Engineer: What surface does this minibinder cover on its target, a flavin reductase domain FMN-binding protein from Bacillota?

The target sequence is MKELHIAQVSEKIINELPDGALLTVESNGKLNTMAIGWATLGRVWNKPILTVMVRFSRFTHDVIKNADSFTVSFSTEGKLKEIIAKCGSKSGRDIDKFKEYNLTPEYVEGIESPYIAEGDLHLVCKMVYKNTMEPELLSDEIKDRWYKDNDYHTIYYGEVVKVLKNE

The 76-residue starting binder is MYTKEEAKKQIIKLFNEDESPAAMEIASDLLDEIEELFEESGEDEIPDEELLEMLNKRLEKKGLVLYTYEEFIKER

Folding the sequences together gives this model.
Amino acid sequence: MKELHIAQVSEKIINELPDGALLTVESNGKLNTMAIGWATLGRVWNKPILTVMVRFSRFTHDVIKNADSFTVSFSTEGKLKEIIAKCGSKSGRDIDKFKEYNLTPEYVEGIESPYIAEGDLHLVCKMVYKNTMEPELLSDEIKDRWYKDNDYHTIYYGEVVKVLKNE
Amino acid sequence: MYTKEEAKKQIIKLFNEDESPAAMEIASDLLDEIEELFEESGEDEIPDEELLEMLNKRLEKKGLVLYTYEEFIKER
């Protein structure tokens, strides 16, 4: 596992988001992973910040709300595509996805949430802020397209403290 | 048989742990398609097999794994 600077991979991360990634969170003895594809990467508070979004209805919502970390694992070589689809089809309420899909959690010192070793690029993040969408602030177009069922997101801001690449 | 609301709930449940772009697009499009189907037909219900076919058509177009009837009904 090779450590990189975020600027070395920022274009790749943005280009891979349409193919999905795995958001992994561990908090209070609960560990879950879920498929995501909506995220932003930028600089806020003089830090490299990754934002991720989780809908209210997801099991991950229950795990991440008190978490102090999260990770995002990408499959830049296609190895996780099937796993990303499978992790989206079953709730962590009902199965242990790590056993079911043979996923290997790996930990960075001082960070509670593991990354998924089967990915080939990992952002390890320390939680620094979150906010829940205020529905009245969404444009009508976005609300009508993505939020007709009122299942809004909370947006989590993570400082990217490590960028790891599988060699 | 599914009423409009039951059909929409089934689609939401099937994607309840998937925020990948493909899954979110399929779910959103199916919810719209279900609404349009019931408005155009005036029917109170549609067959299980019709809803499954609508779902699998979209999954196939994205190259995703399809549901069998047994799998689909088990998640109801």

Analyst: It covers the target's strand around Met34 and Ala35, nearby Trp38, Arg55 and Arg58, and charged patches around Arg93 and Arg145. The structures and binding changes are all computed, not measured.

Engineer: Suppose Asn16Glu and Asp18Pro enter the binder's loop, where Asn16 hydrogen-bonds to target Ser57 and Arg58, and Asp18 rests against target Gly88. What happens to binding?

Analyst: It is predicted to weaken, with no reliable bound arrangement. Proline may restrict the loop's shape, but neither change is isolated. The starting design remains the parent sequence, which only an improved variant replaces.

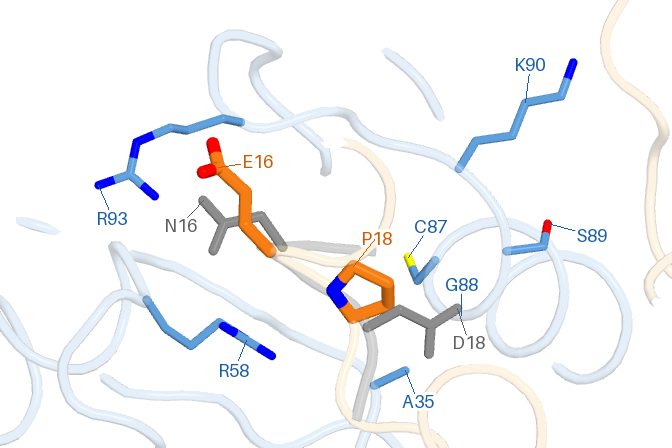
Asn16Glu and Asp18Pro near target Arg58 and Gly88, with old side chains gray, new ones orange and target residues blue. In every panel, a dashed line is a polar contact in that particular model; the description keeps to bonds found in a majority of the models.

Engineer: Does a Tyr2Phe, Ile12Ala and Met24Gln variant hold on more tightly? Tyr2 has no steady contact, Ile12 grazes target Asp149, and Met24, in helix 2, lies against target Trp38.

Analyst: Yes, in the prediction, and it becomes the parent sequence. Gln24 meets target Trp38 and Trp146 and hydrogen-bonds to Arg55, while Ala12 brushes target Arg58 and Phe2 stays unengaged. The amide plausibly suits this mixed aromatic and charged patch, though the credit belongs to the set.

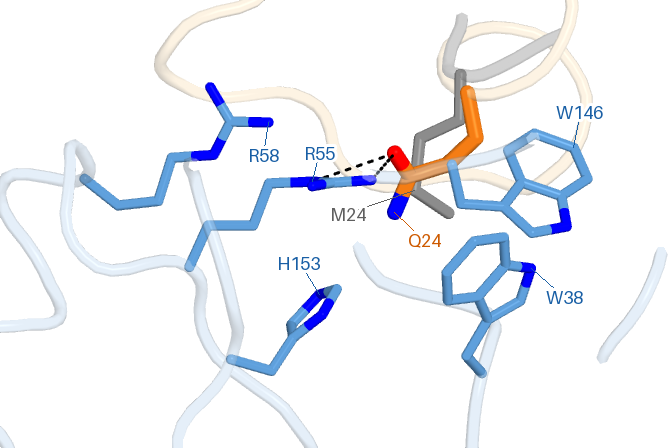
Met24Gln beside target Trp38, Arg55 and Trp146.

Engineer: Do Asn16Lys and Ser20Phe make a weaker binder? In the loop, Asn16 now contacts target Ser57, Arg58 and Arg93, and Ser20 skims target Ala35 through Gly37.

Analyst: Yes, far weaker by prediction, with no dependable placement. A phenyl ring may not fit so near the target's strand.

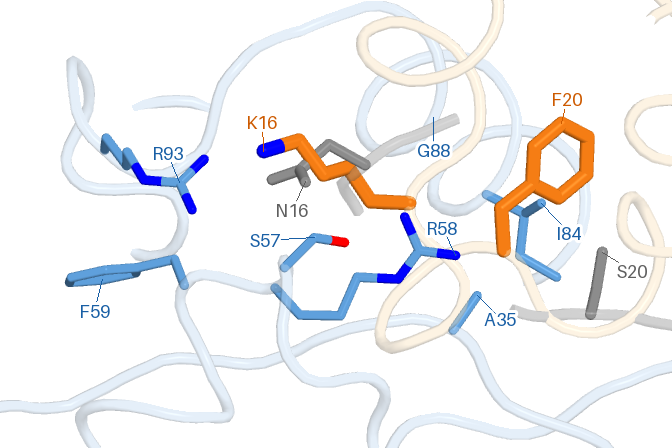
Asn16Lys and Ser20Phe overlaid on the parent's pose, near target Ala35 and Arg58.

Engineer: Suppose Lys8Phe and Asn16Arg are introduced. Lys8, in helix 1, has no lasting contact, and Asn16 has those same partners. What happens?

Analyst: Predicted binding improves, and both changes carry forward. Phe8 lies against target Lys148 and Asp149, and Arg16 pairs backbones with target Phe59. Binder Asp18 and Ser20 gain backbone hydrogen bonds to target Arg58 and Ala35, respectively. Added packing, a better seated loop or both could be responsible.

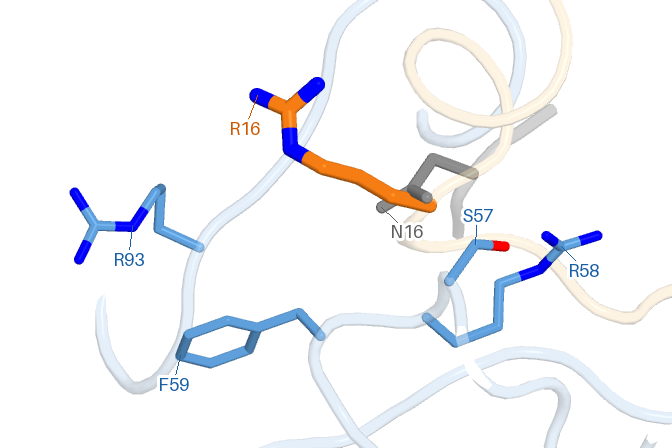
Asn16Arg beside target Ser57, Arg58, Phe59 and Arg93.

Engineer: Do Asp18Lys, Glu19Ser and Gln24Lys tighten the hold? Asp18 bonds to target Arg58, and Gln24 contacts target Trp38 and Arg55. Loop residue Glu19 nestles among target Met34, Ile36 and Val54, hydrogen-bonds to Ala35, Arg55 and His153, and salt-bridges Arg58.

Analyst: Seemingly not; the modelled grip loosens greatly, leaving no clear pose. Serine lacks glutamate's reach and charge, and the target's arginines may repel the lysines.

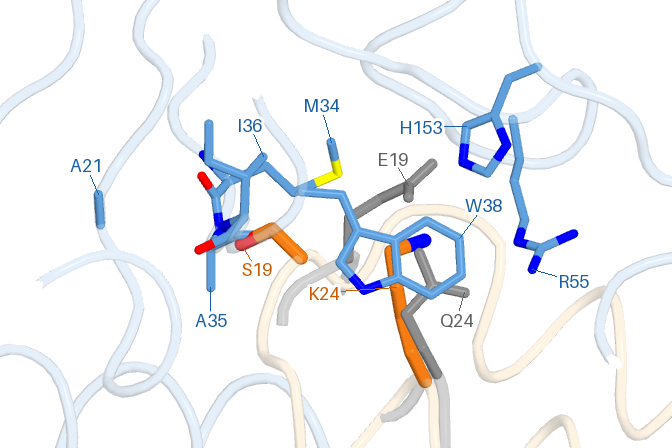
Glu19Ser and Gln24Lys overlaid on the parent's pose, near target Trp38, Arg55 and His153.

Engineer: Do Arg16Gln, Glu19Met and Ser20Ala weaken binding? Glu19 fills that pocket, while Arg16 and Ser20 pair backbones with target Phe59 and Ala35.

Analyst: Yes, predicted binding falls sharply and the placement becomes uncertain. Backbone bonds could survive such changes in principle, so the missing carboxylate at 19 is a reasonable suspect.

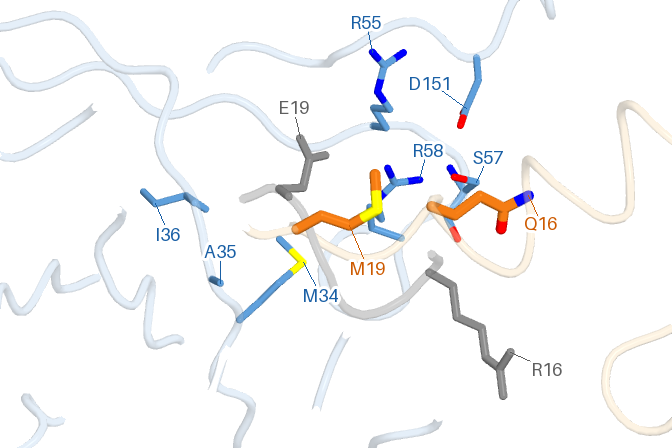
Glu19Met and Arg16Gln overlaid on the parent's pose, near target Met34, Arg55 and Arg58.

Engineer: Suppose Asp18Leu and Ser28Trp go in. Asp18's backbone bonds to target Arg58, and Ser28, in helix 2, hydrogen-bonds to target Arg145 and touches Trp146. What follows?

Analyst: Much weaker binding is expected, with no settled pose. Serine can bond to the target's backbone at close range, where tryptophan probably crowds it. Leucine may also disturb the loop.

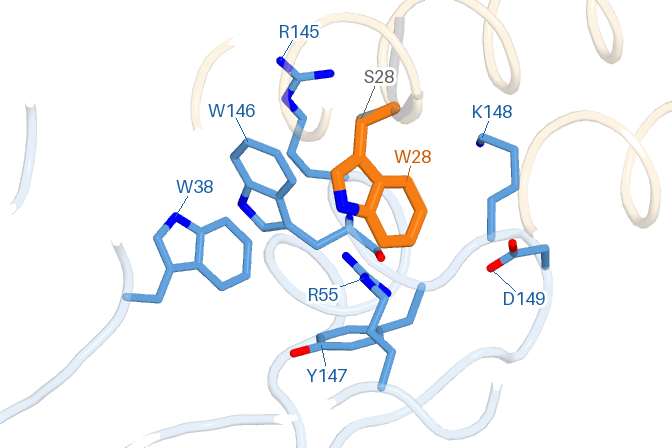
Ser28Trp overlaid on the parent's pose, near target Arg145 and Trp146.

Engineer: Does a Gln24Trp, Ser28Trp and Glu35Trp variant grip more tightly? Along helix 2, Gln24 meets target Trp38 and Arg55, Ser28 meets target Arg145 and Trp146, and Glu35 salt-bridges target Lys148.

Analyst: Seemingly not; its computed grip is far looser, and no convincing complex emerges. The bulky rings likely sacrifice polar bonds without finding room to pack.

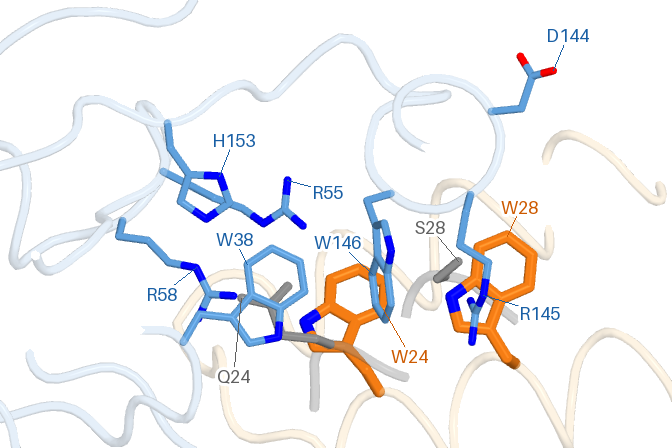
Gln24Trp and Ser28Trp near target Trp38, Arg55, Arg145 and Trp146.

Engineer: Do Lys9Ile and Leu14Ala make it weaker? Neither helix 1 residue has a steady target contact.

Analyst: Yes, weaker in the prediction. Ile9 remains unengaged and Ala14 only grazes target Gly88, so the contacts don't explain it. Perhaps Leu14 supports the binder's own fold.

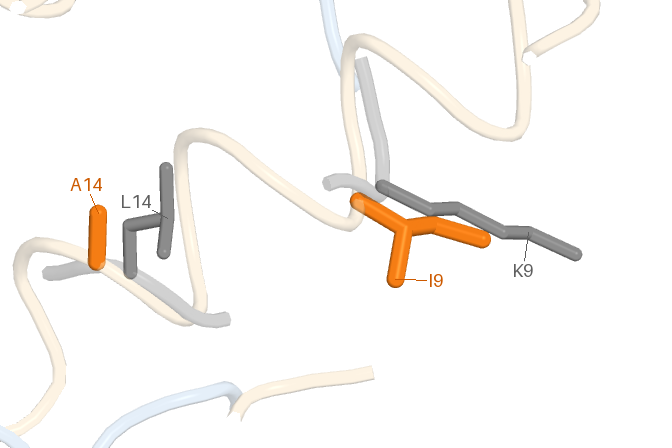
Leu14Ala and Lys9Ile, with no target residue close enough to draw.

Engineer: What would Leu31Ile, Leu64Lys and Tyr67Phe do? Leu31, in helix 2, rests on target Asp149. In a later loop, Leu64 brushes target Ala85, and Tyr67 brushes target Gly88 and Lys90.

Analyst: Binding is predicted to improve, making this the parent sequence. Ile31 reaches target Lys148 as well as Asp149, Phe67 settles against target Arg93, and Lys64 still only skims target Ala85. Better packing along the target's long side chains may explain the joint gain, although binder Phe8 loses target Lys148.

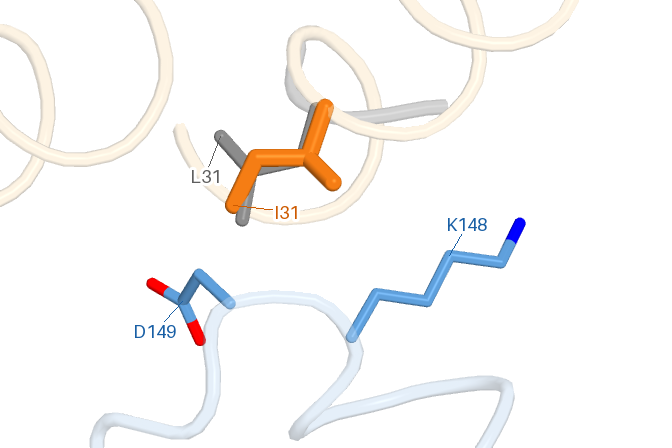
Leu31Ile beside target Lys148 and Asp149.

Engineer: Do Phe15His, Glu17Asp and Glu19Val strengthen the hold? Phe15, in helix 1, bonds through its backbone to target Arg58. Glu17 contacts target Asn32, Phe59 and Lys97, and Glu19 occupies its pocket.

Analyst: Seemingly not; the predicted hold is much looser, with no trustworthy pose. Short, nonpolar valine cannot reproduce glutamate's side-chain bonds, which probably contributes.

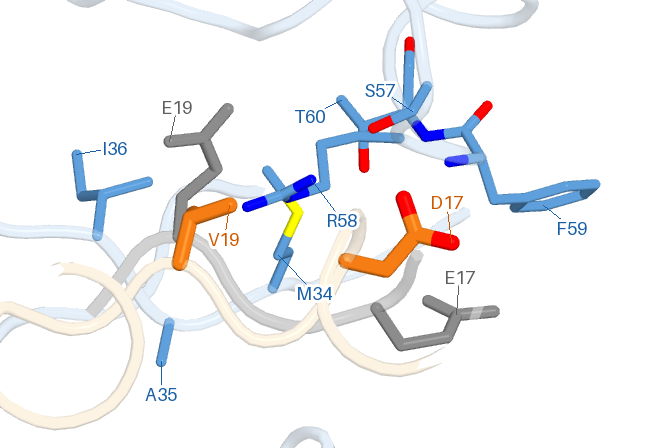
Glu17Asp and Glu19Val overlaid on the parent's pose, near target Met34, Arg58 and Phe59.

Engineer: Does Glu17Asp with Leu66Phe weaken binding? Glu17 has those same contacts, including a salt bridge to target Lys97, and loop residue Leu66 grazes target Lys90.

Analyst: Yes, modelled binding weakens. Asp17 keeps target Asn32 and Lys97 but trades Phe59 for Ser91 and Gly92. Phe66 finds no steady partner, and binder Val65 and Glu71 lose target Lys90. Either the shorter acid or a shift around position 66 could be the cost.

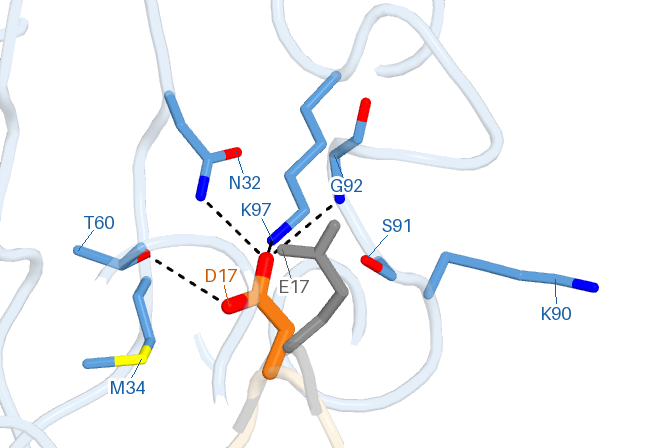
Glu17Asp near target Asn32, Ser91, Gly92 and Lys97.

Engineer: Suppose Ser20Ile, Glu25Trp and Glu71Trp are introduced. Ser20 pairs backbones with target Ala35, Glu25 in helix 2 skims target Trp146, and Glu71 in helix 4 salt-bridges target Lys90. What happens?

Analyst: Binding is expected to weaken greatly, and the binder has no reliable placement. Crowding at the target's strand and removal of the acid at 71 are both plausible causes.

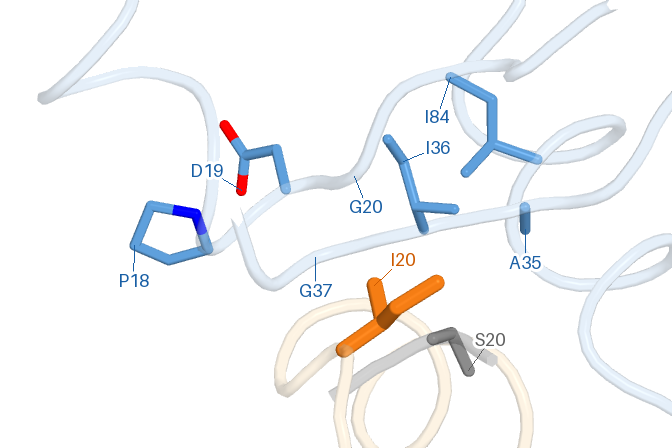
Ser20Ile near target Ala35, Ile36 and Gly37.

Engineer: Does a Glu19Met, Ile31Arg and Phe67Trp variant hold more tightly? Glu19 sits in its pocket, Ile31 against target Lys148 and Asp149, and Phe67 against target Arg93.

Analyst: Seemingly not; its predicted grip loosens greatly. Met19 still fills the pocket but loses the salt bridge to target Arg58 and hydrogen bonds to Arg55 and His153. Arg31 salt-bridges target Asp149 yet approaches positive Arg55, and Trp67 moves to target Ser89. Filling the pocket appears insufficient, though the other changes cloud that inference.

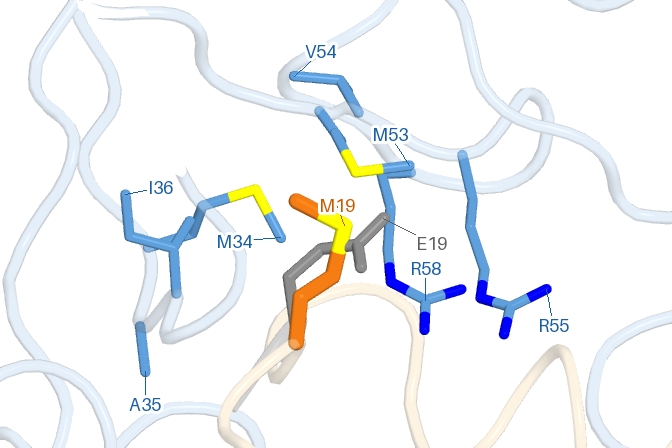
Glu19Met among target Met34, Ile36, Val54, Arg55 and Arg58.

Engineer: Do Arg16Asp, Glu17Val and Glu19Tyr make a weaker binder? Arg16, Glu17 and Glu19 now form salt bridges with target Asp94, Lys97 and Arg58, respectively.

Analyst: Yes, far weaker as computed, without a well-defined complex. Reversing or removing these charges probably destroys the loop's match to the target.

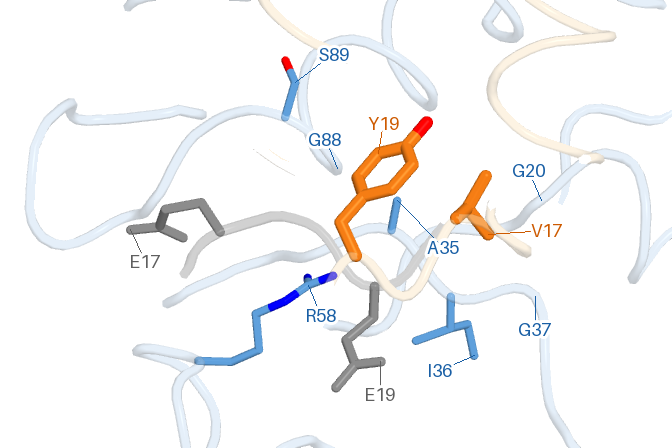
Glu19Tyr and Glu17Val near target Ala35, Ile36 and Arg58.

Engineer: What happens with Asp18Lys and Phe67Val? Asp18 contacts target Arg58 and Gly88, and Phe67 leans on target Arg93.

Analyst: Predicted binding drops steeply, and the pose is unresolved. Lysine may be unwelcome on this arginine-rich surface, and valine offers less reach than a ring.

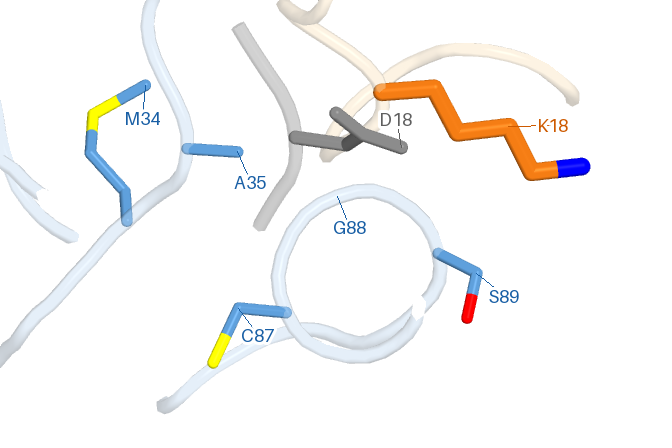
Asp18Lys near target Cys87, Gly88 and Ser89.

Engineer: Do Lys64Leu, Phe67Ile and Glu75Tyr tighten the grip? Lys64 grazes target Ala85, Phe67 meets target Arg93, and Glu75, in helix 4, sits near the target's similarly charged Asp94.

Analyst: Seemingly not; the modelled grip is much looser. Tyr75 hydrogen-bonds to target Asp94, but Ile67 has no steady contact, and binder Val65 and Glu71 lose target Lys90. Losing the ring at 67 may outweigh any relief from repulsion.

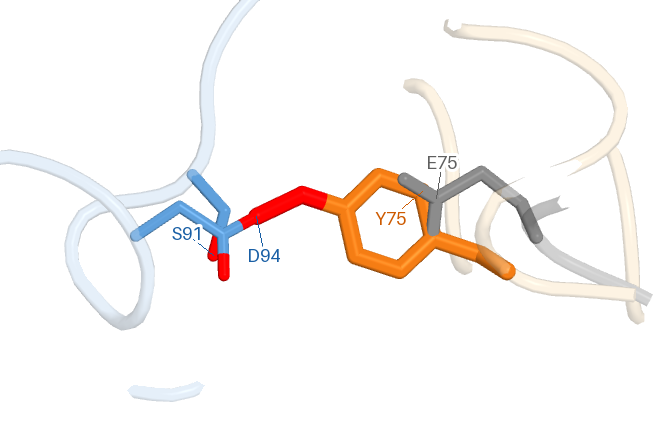
Glu75Tyr near target Ser91 and Asp94.

Engineer: Do Gln24Met, Phe67Tyr and Glu75Leu weaken binding? Gln24 contacts target Trp38, Trp146 and Arg55, while Phe67 and Glu75 still face target Arg93 and Asp94.

Analyst: Yes, by a large predicted margin. Met24 touches target Trp38 and Arg55 without the hydrogen bond, Tyr67 shifts to target Lys90, and Leu75 is unengaged. Binder Arg16 also loses its bridge to target Asp94. Both reversions undo changes from improved variants, which supports Gln24 and Phe67 without isolating either.

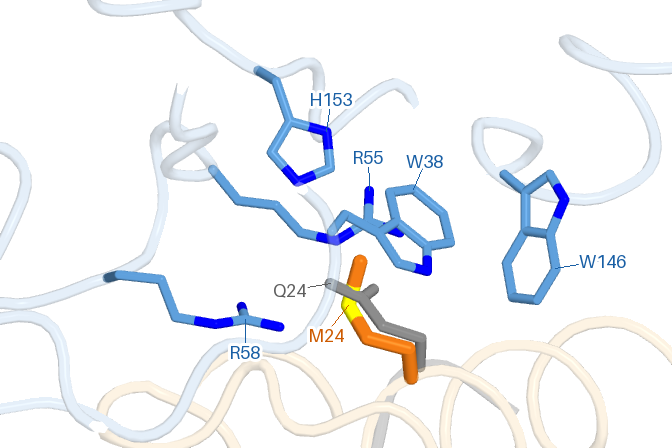
Gln24Met beside target Trp38, Arg55 and Trp146.

Engineer: Which design comes out best overall?

Analyst: The parent sequence carrying Tyr2Phe, Lys8Phe, Ile12Ala, Asn16Arg, Met24Gln, Leu31Ile, Leu64Lys and Tyr67Phe. It is predicted to bind far better than the start, with a confidently modelled interface.

Its sequence is MFTKEEAFKQIAKLFREDESPAAQEIASDLIDEIEELFEESGEDEIPDEELLEMLNKRLEKKGKVLFTYEEFIKER

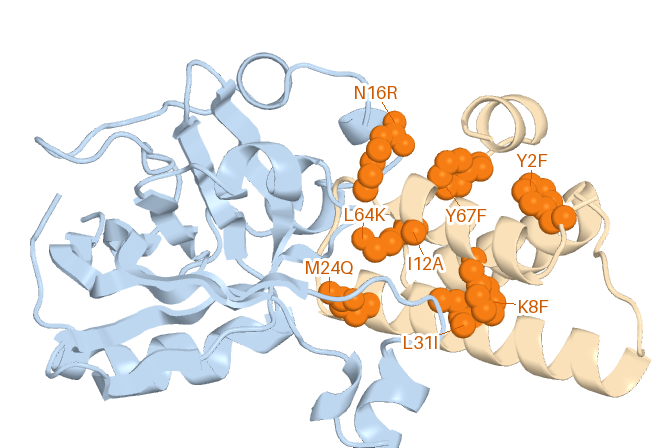
The whole final complex, with the target pale blue, the binder pale orange and side chains that differ from the start as orange spheres.

Engineer: What does this target want from a binder?

Analyst: The predictions favor a loop at binder positions 16 to 20 that combines backbone hydrogen bonds with matched charges. Glu19 sits in the pocket by target Arg58 and His153, Glu17 faces target Lys97, and Arg16 faces target Asp94, with Asp18 and a small Ser20 retained.

Along helix 2, they favor an amide at 24 for target Trp38 and Arg55, a small polar residue at 28, and acids at 29, 32 and 35 for target Arg145 and Lys148, though 29 and 32 are never varied. Binder Phe8 and Ile31 add packing around target Asp149, as Phe67 does at target Arg93.

They disfavor replacing Glu19, adding bulk at 20 or 28, placing lysine at 18, and exchanging Phe67 for aliphatic or larger side chains. Because every variant combines changes, each single-position preference remains an inference.